Biochemist: The target is a bacterial HEAT repeat domain-containing protein, possibly just one domain of it, with this sequence: MSDRPDELKKLSEIAADMKLPSDIRRKAIEQLGAIYTHEALLVLLDIAANENLVNKDRDLALKQAREVIKKTSPQ

The starting design is an 88-residue minibinder: SLAYLYNLLVPPGTRSGYFYDVLILRELARENGEEFERFAREDPEKAAAFRARQARRAKRALRQVRRLLRRLLRRWVAAGGGEPPAVA

Predicted starting complex, target first:
């Protein structure tokens, strides 16, 4: 039996799939931001760095990444 | 140090919205992860509880997105798009 799918990997694949409707891609980015882990933060930053995505999605990924850093920063 | 790196990579009068924002935030993310690792060494039980809580958040997050995706794919099929592809 293989390991279960990585939830973050699945969310990242959905966010990067330009064949999917924009509502789904944006939902995946928003949900990544709601996890508040270091790993989800790294995924958000990979989305923001992805030049194949529309700027609106890249901007949302940056916004979510900043919120995660703010909520998880000790100072 | 982040201010130093920013000035080295982005000369005065030049701006890039994504490359340098991502670079700076990646460095902050690295510091965040190192701080959690120090916390986890000091209090392994609280770190495990935090990880368990975050694992539940990740499962819930994926479930919400998959629910929306399945709803949209069913609408596609109802509109004559054929059998929906399997949700990976």
């Amino acid at each position: 039996m293989s390991d279960r799918p990585d939830e973050l990997k699945k969310l990242s694949e959905i966010a990067a799939d330009m064949k999917l409707p924009s509502d789904i891609r944006r939902k995946a980015i928003e949900q990544l931001g709601a996890i508040y882990t270091h790993e989800a933060l790294l995924v958000l930053l990979d989305i923001a760095a992805n030049e194949n995505l529309v700027n609106k999605d890249r901007d949302l990924a940056l916004k979510q990444a900043r919120e995660v850093i703010k909520k998880t920063s000790p100072q | 140090s982040l201010a130093y790196l920013y000035n080295l990579l982005v000369p005065p009068g030049t701006r890039s919205g994504y490359f340098y924002d991502v670079l700076i935030l990646r460095e902050l993310a690295r510091e965040n992860g190192e701080e959690f690792e120090r916390f986890a060494r000091e209090d392994p039980e609280k770190a495990a509880a935090f990880r368990a809580r975050q694992a539940r958040r990740a499962k819930r997050a994926l479930r919400q997105v998959r629910r929306l995706l399945r709803r949209l794919l069913r609408r596609w099929v109802a509109a004559g798009g054929g059998e929906p592809p399997a949700v990976a």

Where do they meet?

Structural biologist: The site is mostly helical. The binder's second helix lies along target residues from H38 to T72, including L45, D59, L62 and R66. Its third helix runs past the target's E7, L11, I14, I24, Q31 and I35. All structures and binding effects here are computed predictions, not measurements.

Biochemist: With the starting design as our template, what does R57K do?

Structural biologist: Predicted binding is essentially unchanged, so the template stays. In the third helix, arginine and lysine both rest against the target's I35. Each has a long aliphatic stem, which may be all this contact needs.

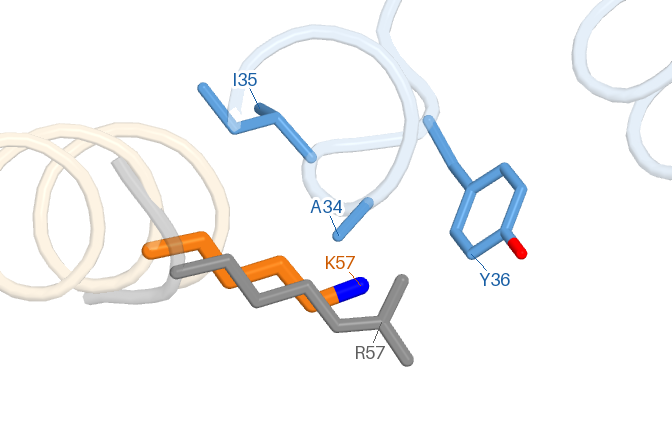
R57K near target A34, I35 and Y36, with the old side chain gray, the new one orange and target residues blue. Only one of the repeated predictions is pictured each time, with dashes for its possible hydrogen bonds; the text goes by what most predictions agree on, which may be fewer bonds.

Biochemist: And D21N, in the second helix?

Structural biologist: It is predicted to strengthen binding and joins the template. The aspartate touches target L62 and forms a salt bridge with target R66; asparagine keeps only the L62 contact. Elsewhere, binder L9 meets target R66, while binder N32 loses a hydrogen bond to the backbone of target T72. A neutral amide may be easier to bury beside a leucine, but the contacts don't clearly explain the gain.

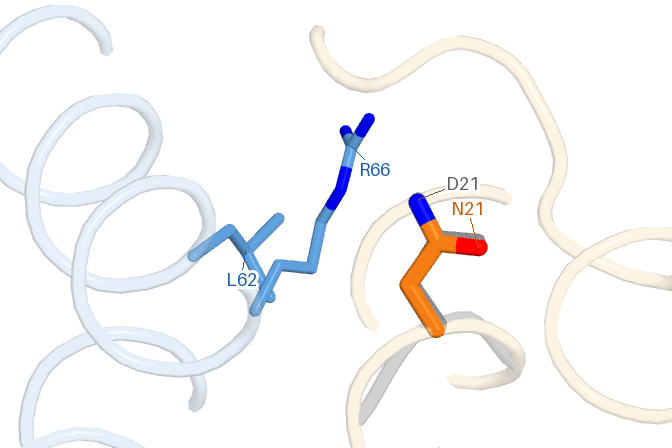
D21N beside target L62 and R66.

Biochemist: What about Q64F?

Structural biologist: The modelled interaction is about as strong as before. This third-helix glutamine hydrogen-bonds to target Q31. Phenylalanine gives up that bond but lies against both Q31 and K27, and binder P12 meets target L62. The changes may offset each other, and Q64 stays.

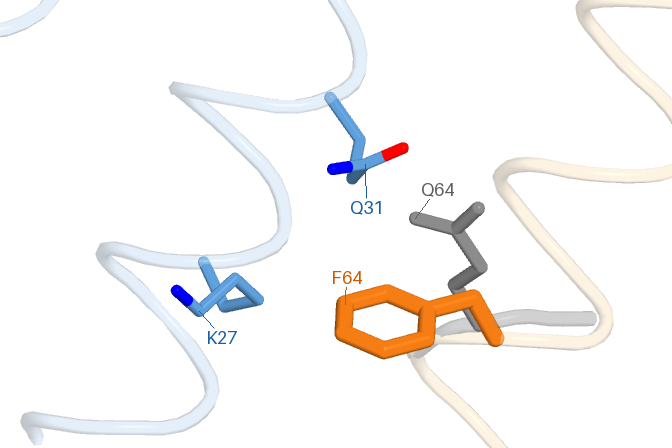
Q64F with target K27 and Q31.

Biochemist: Further along that helix, L72Y?

Structural biologist: That variant is a better predicted binder and becomes the template. Leucine touches target I24, whereas tyrosine also reaches P21. Aromatic rings sit well against proline, so broader coverage of this nonpolar patch is a plausible reason. Binder N21 also gains a hydrogen bond to target R66.

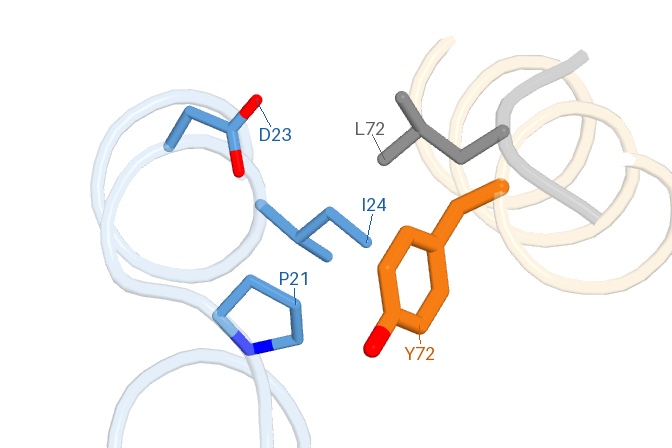
L72Y near target P21, D23 and I24.

Biochemist: How does Q64H compare?

Structural biologist: It makes no appreciable difference to predicted affinity and isn't kept. In this template the glutamine simply touches target Q31. Histidine adds K27, while binder L68 loses target I24. Neither ring tried here offers an advantage.

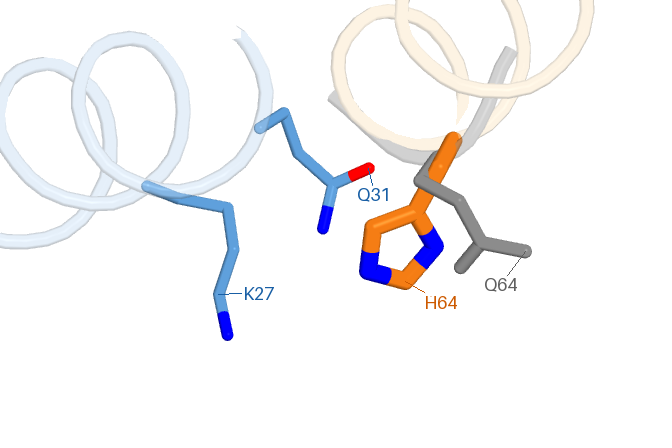
Q64H with target K27 and Q31.

Biochemist: What happens with L62K in the binder's third helix?

Structural biologist: It is predicted to weaken binding, so the leucine stays. Leucine contacts target E7, K10 and L11; lysine keeps E7 and K10 but loses L11. Binder N21's hydrogen bond also goes, although binder L69 picks up target I14. Lysine might look like a partner for E7, but no salt bridge appears, and the lost hydrophobic contact probably matters more.

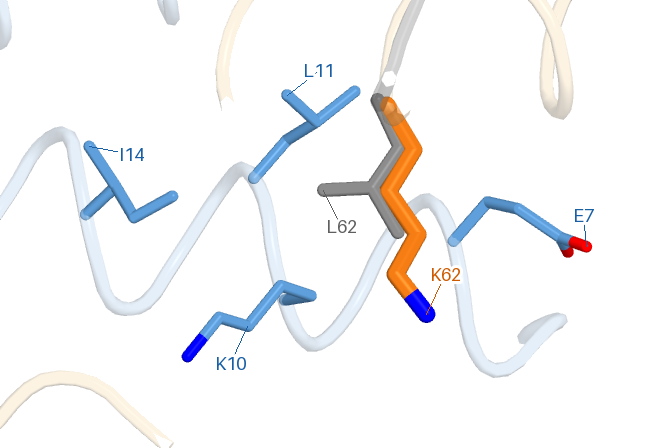
L62K among target E7, K10, L11 and I14.

Biochemist: And L69D, on the same helix?

Structural biologist: The modelled interaction gets much weaker. Leucine nestles against target I24, which the shorter aspartate hardly reaches. A carboxylate is costly to strip of water, and that nonpolar surface presumably offers nothing in return. The template keeps L69.

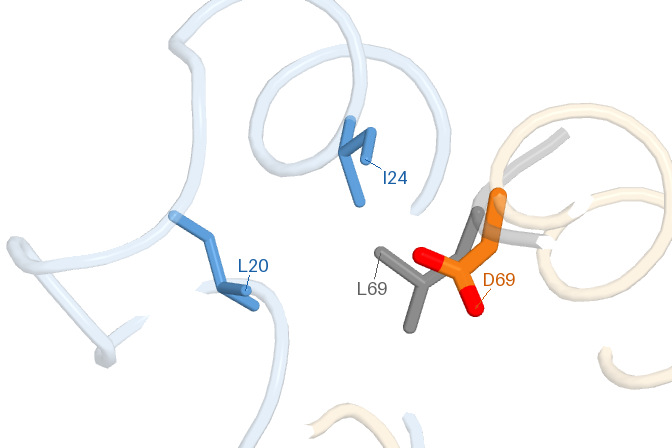
L69D near target L20 and I24.

Biochemist: Back in the second helix, what does L25I do?

Structural biologist: It is expected to reduce affinity and is dropped. Leucine fits against target L45, R66 and I69. Isoleucine keeps L45 and finds A65, but loses R66 and I69. The two are similarly hydrophobic, so shape is the likely cause: isoleucine branches closer to the backbone and fills the space differently.

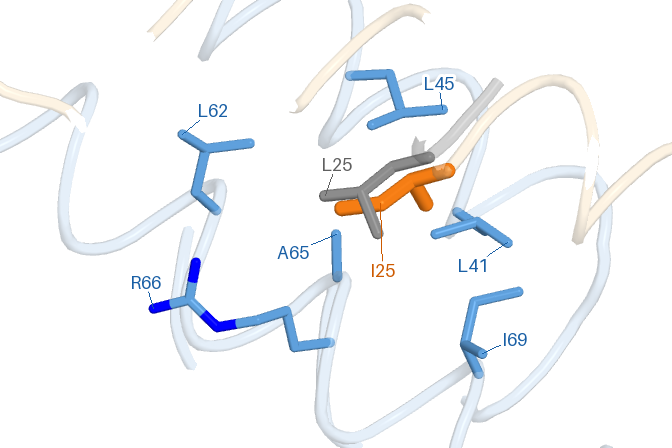
L25I among target L41, L45, L62, A65, R66 and I69.

Biochemist: What about A52R?

Structural biologist: It is predicted to be harmless, with no benefit either. Neither side chain makes a lasting target contact from this third-helix position, so the added charge seems to have nothing to act on. The template is unchanged.

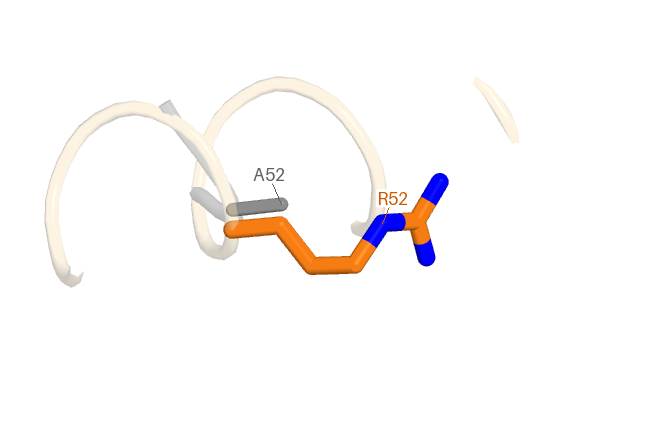
A52R, with no target residue close enough to draw.

Biochemist: And A58M?

Structural biologist: Predicted binding stays about level. Alanine in the third helix touches target I35, and methionine extends to P5, E7, L8 and T37 as well. There is room for a larger nonpolar side chain, but the contacts don't explain why filling it brings no gain. Alanine stays.

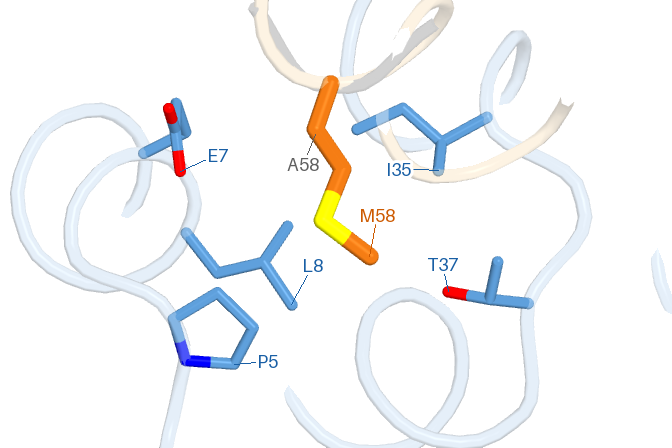
A58M among target P5, E7, L8, I35 and T37.

Biochemist: How does R26N+E37L+A58D fare?

Structural biologist: It is a far poorer predicted binder and is set aside. The variant can't be placed reliably on the target, so its new contacts are unknown. In the template's second helix, R26 touches target L45 and forms a salt bridge with D46, while E37 has no consistent partner. Binder A58 sits against target I35. Losing the salt bridge or putting a charge beside I35 could each hurt, but their effects can't be separated.

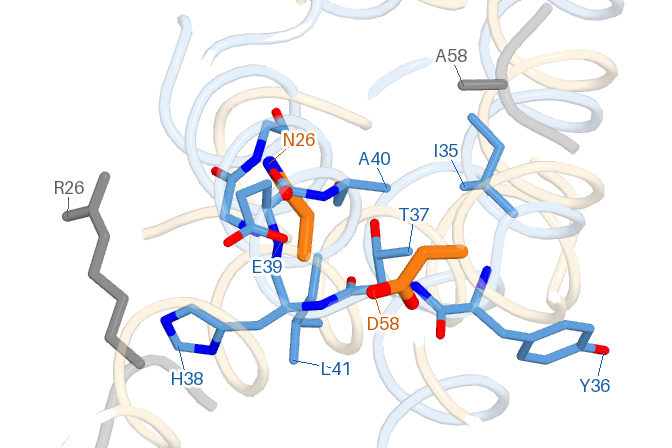
R26N and A58D, laid onto the earlier design's pose, near target residues I35 through V43.

Biochemist: What does L9W do, in a binder loop?

Structural biologist: No real change in affinity is expected, and L9 stays. Leucine only grazes target R66 in this template, while tryptophan lies against target L62 and R66. Binder Y6 also gains a backbone hydrogen bond with that arginine and touches target I69, but binder N21 loses its bond to the arginine. This may amount to an even trade.

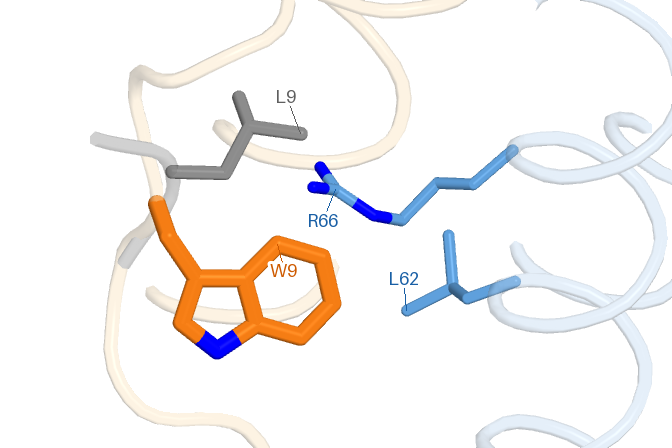
L9W beside target L62 and R66.

Biochemist: And G33H+R51T+R60E?

Structural biologist: Together they are expected to enhance affinity, and all three enter the template. Glycine in the second helix scarcely reaches target H38, whereas histidine rests against it. Positions 51 and 60, in the third helix, have no persistent target contact before or after. Binder F50 and Q54 now meet target Y36, and binder R57 meets target A34. Meanwhile, binder N21 and A29 lose hydrogen bonds, and binder A61 leaves target I35. This variant alone can't assign the credit.

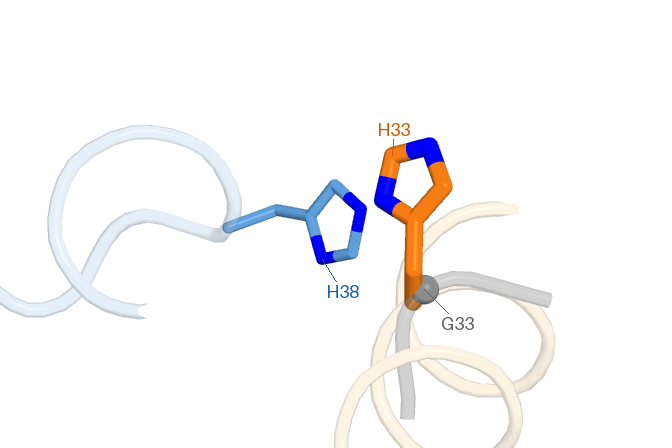
G33H beside target H38.

Biochemist: What if H33G restores the glycine, leaving T51 and E60 in place?

Structural biologist: The modelled interaction gets weaker, so H33 stays. Close contact with target H38 fades, and binder F50 and Q54 lose target Y36, including a hydrogen bond from Q54 to its backbone. The earlier contacts of binder N21, A29 and A61 return but don't make up for it. This isolates a contribution from histidine, perhaps through its contact with H38 and by steadying the helix better than glycine.

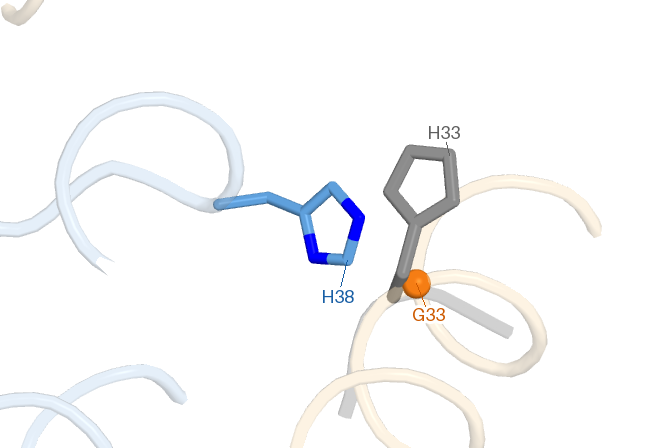
H33G beside target H38.

Biochemist: What about Y18E, in the second helix?

Structural biologist: It is predicted to be very harmful and isn't kept. Tyrosine lies against target N55, R58, D59 and L62, hydrogen-bonding to D59 and the backbone of N55. Glutamate loses all of that and brings a negative charge close to D59. Binder N21 and V22 lose their contacts too, despite gains at binder A61 and L68. The tyrosine probably anchors this end of the helix.

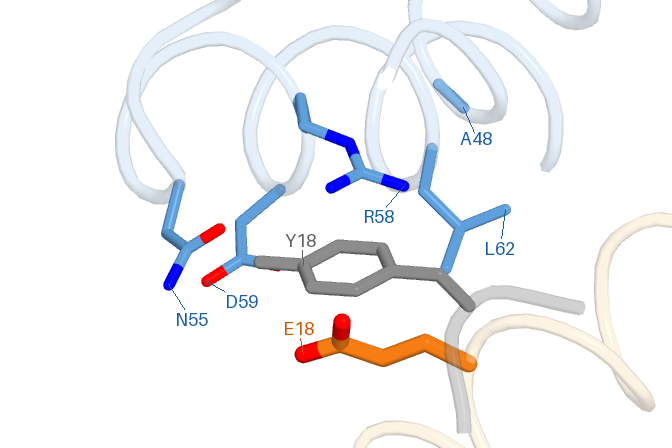
Y18E among target A48, N55, R58, D59 and L62.

Biochemist: And L2F, in the first helix?

Structural biologist: Predicted affinity hardly moves, so L2 stays. Leucine has no stable target contact, while phenylalanine reaches target I69 and S73. Binder L9 gains target R66, and binder L69 loses target L20. Extra contact at this edge apparently adds little overall.

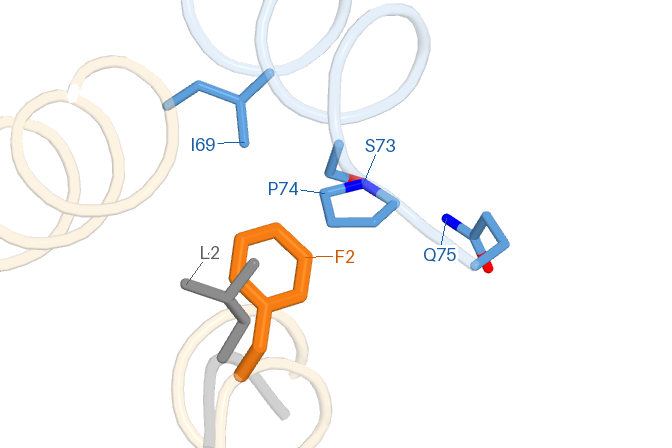
L2F near target I69, S73, P74 and Q75.

Biochemist: What does L25D+A61Y+Y72V do?

Structural biologist: It is predicted to weaken binding greatly, and the template stands. No trustworthy bound arrangement emerges, so only the old contacts are known. Binder L25 fits against target L45, R66 and I69, binder A61 against target Q31, and binder Y72 against target P21 and I24. Burying an aspartate, crowding the alanine's space and shrinking the tyrosine are all plausible costs, but none is isolated.

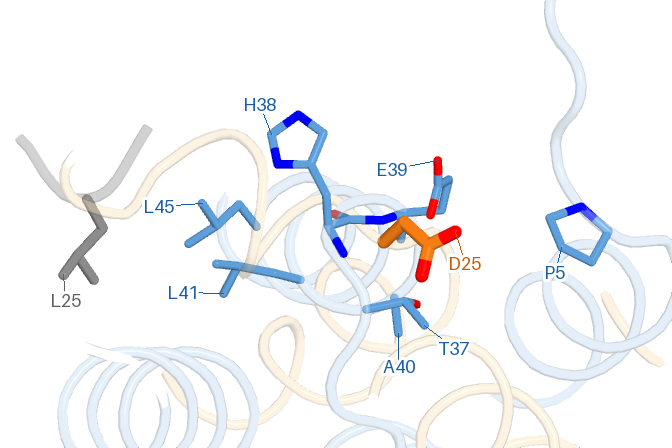
L25D, laid onto the earlier design's pose, near target P5, T37 through L41, and L45.

Biochemist: And N32A, in the second helix?

Structural biologist: The variant is about as good a predicted binder as the template, which keeps N32. Asparagine hydrogen-bonds to target T72, while alanine merely brushes I69, T72 and S73. Binder F36 and F39 replace E35 against target P74, and binder R57 shifts from target A34 to Y36. The hydrogen bond seems dispensable, perhaps because the neighbors adjust.

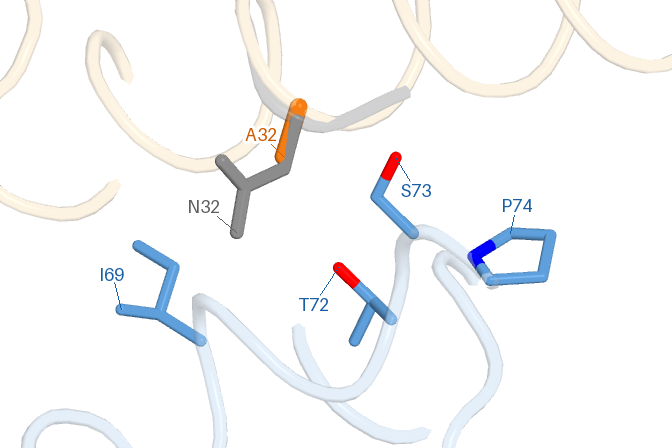
N32A near target I69, T72, S73 and P74.

Biochemist: Which design comes out best overall?

Structural biologist: The one carrying D21N+G33H+R51T+R60E+L72Y. It is a far better predicted binder than the start, with a confidently modelled interface. Its sequence is: SLAYLYNLLVPPGTRSGYFYNVLILRELARENHEEFERFAREDPEKAAAFTARQARRAKEALRQVRRLLRRYLRRWVAAGGGEPPAVA

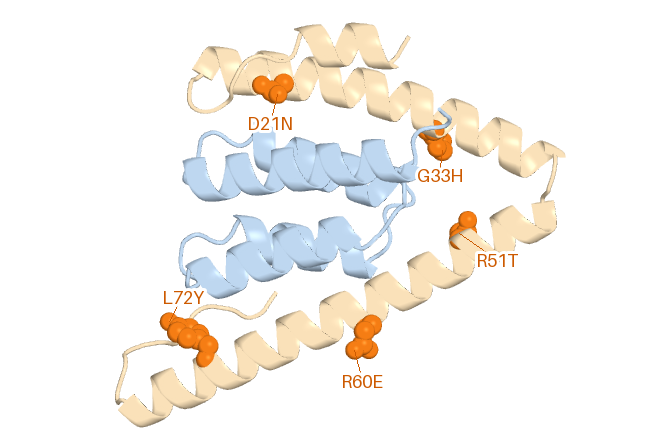
The final complex, with the target pale blue, the binder pale orange and side chains that differ from the start as orange spheres.

Biochemist: So what does this target want from a binder?

Structural biologist: The predictions favor two helices with well-fitted side chains. On the binder's second helix, they favor tyrosine at 18, hydrogen-bonding to target N55 and D59, and neutral asparagine over aspartate at 21. Leucine beats isoleucine at 25, beside target L45 and I69, and histidine beats glycine at 33, against target H38. On the third helix, they favor leucine at 62 for target L11, leucine at 69 for the target's L20 and I24 patch, and tyrosine at 72 to span target P21 and I24.

Binder R26, paired with target D46, and binder V65, against target L11 and I14, also look worth keeping, though neither is changed on its own. Binder positions 2, 9, 32, 52, 57, 58 and 64 tolerate the single mutations tried, and extra contacts there bring no predicted gain. Above all, the predictions argue against charged replacements for the binder's hydrophobic anchors, especially an acid facing target D59 or I24.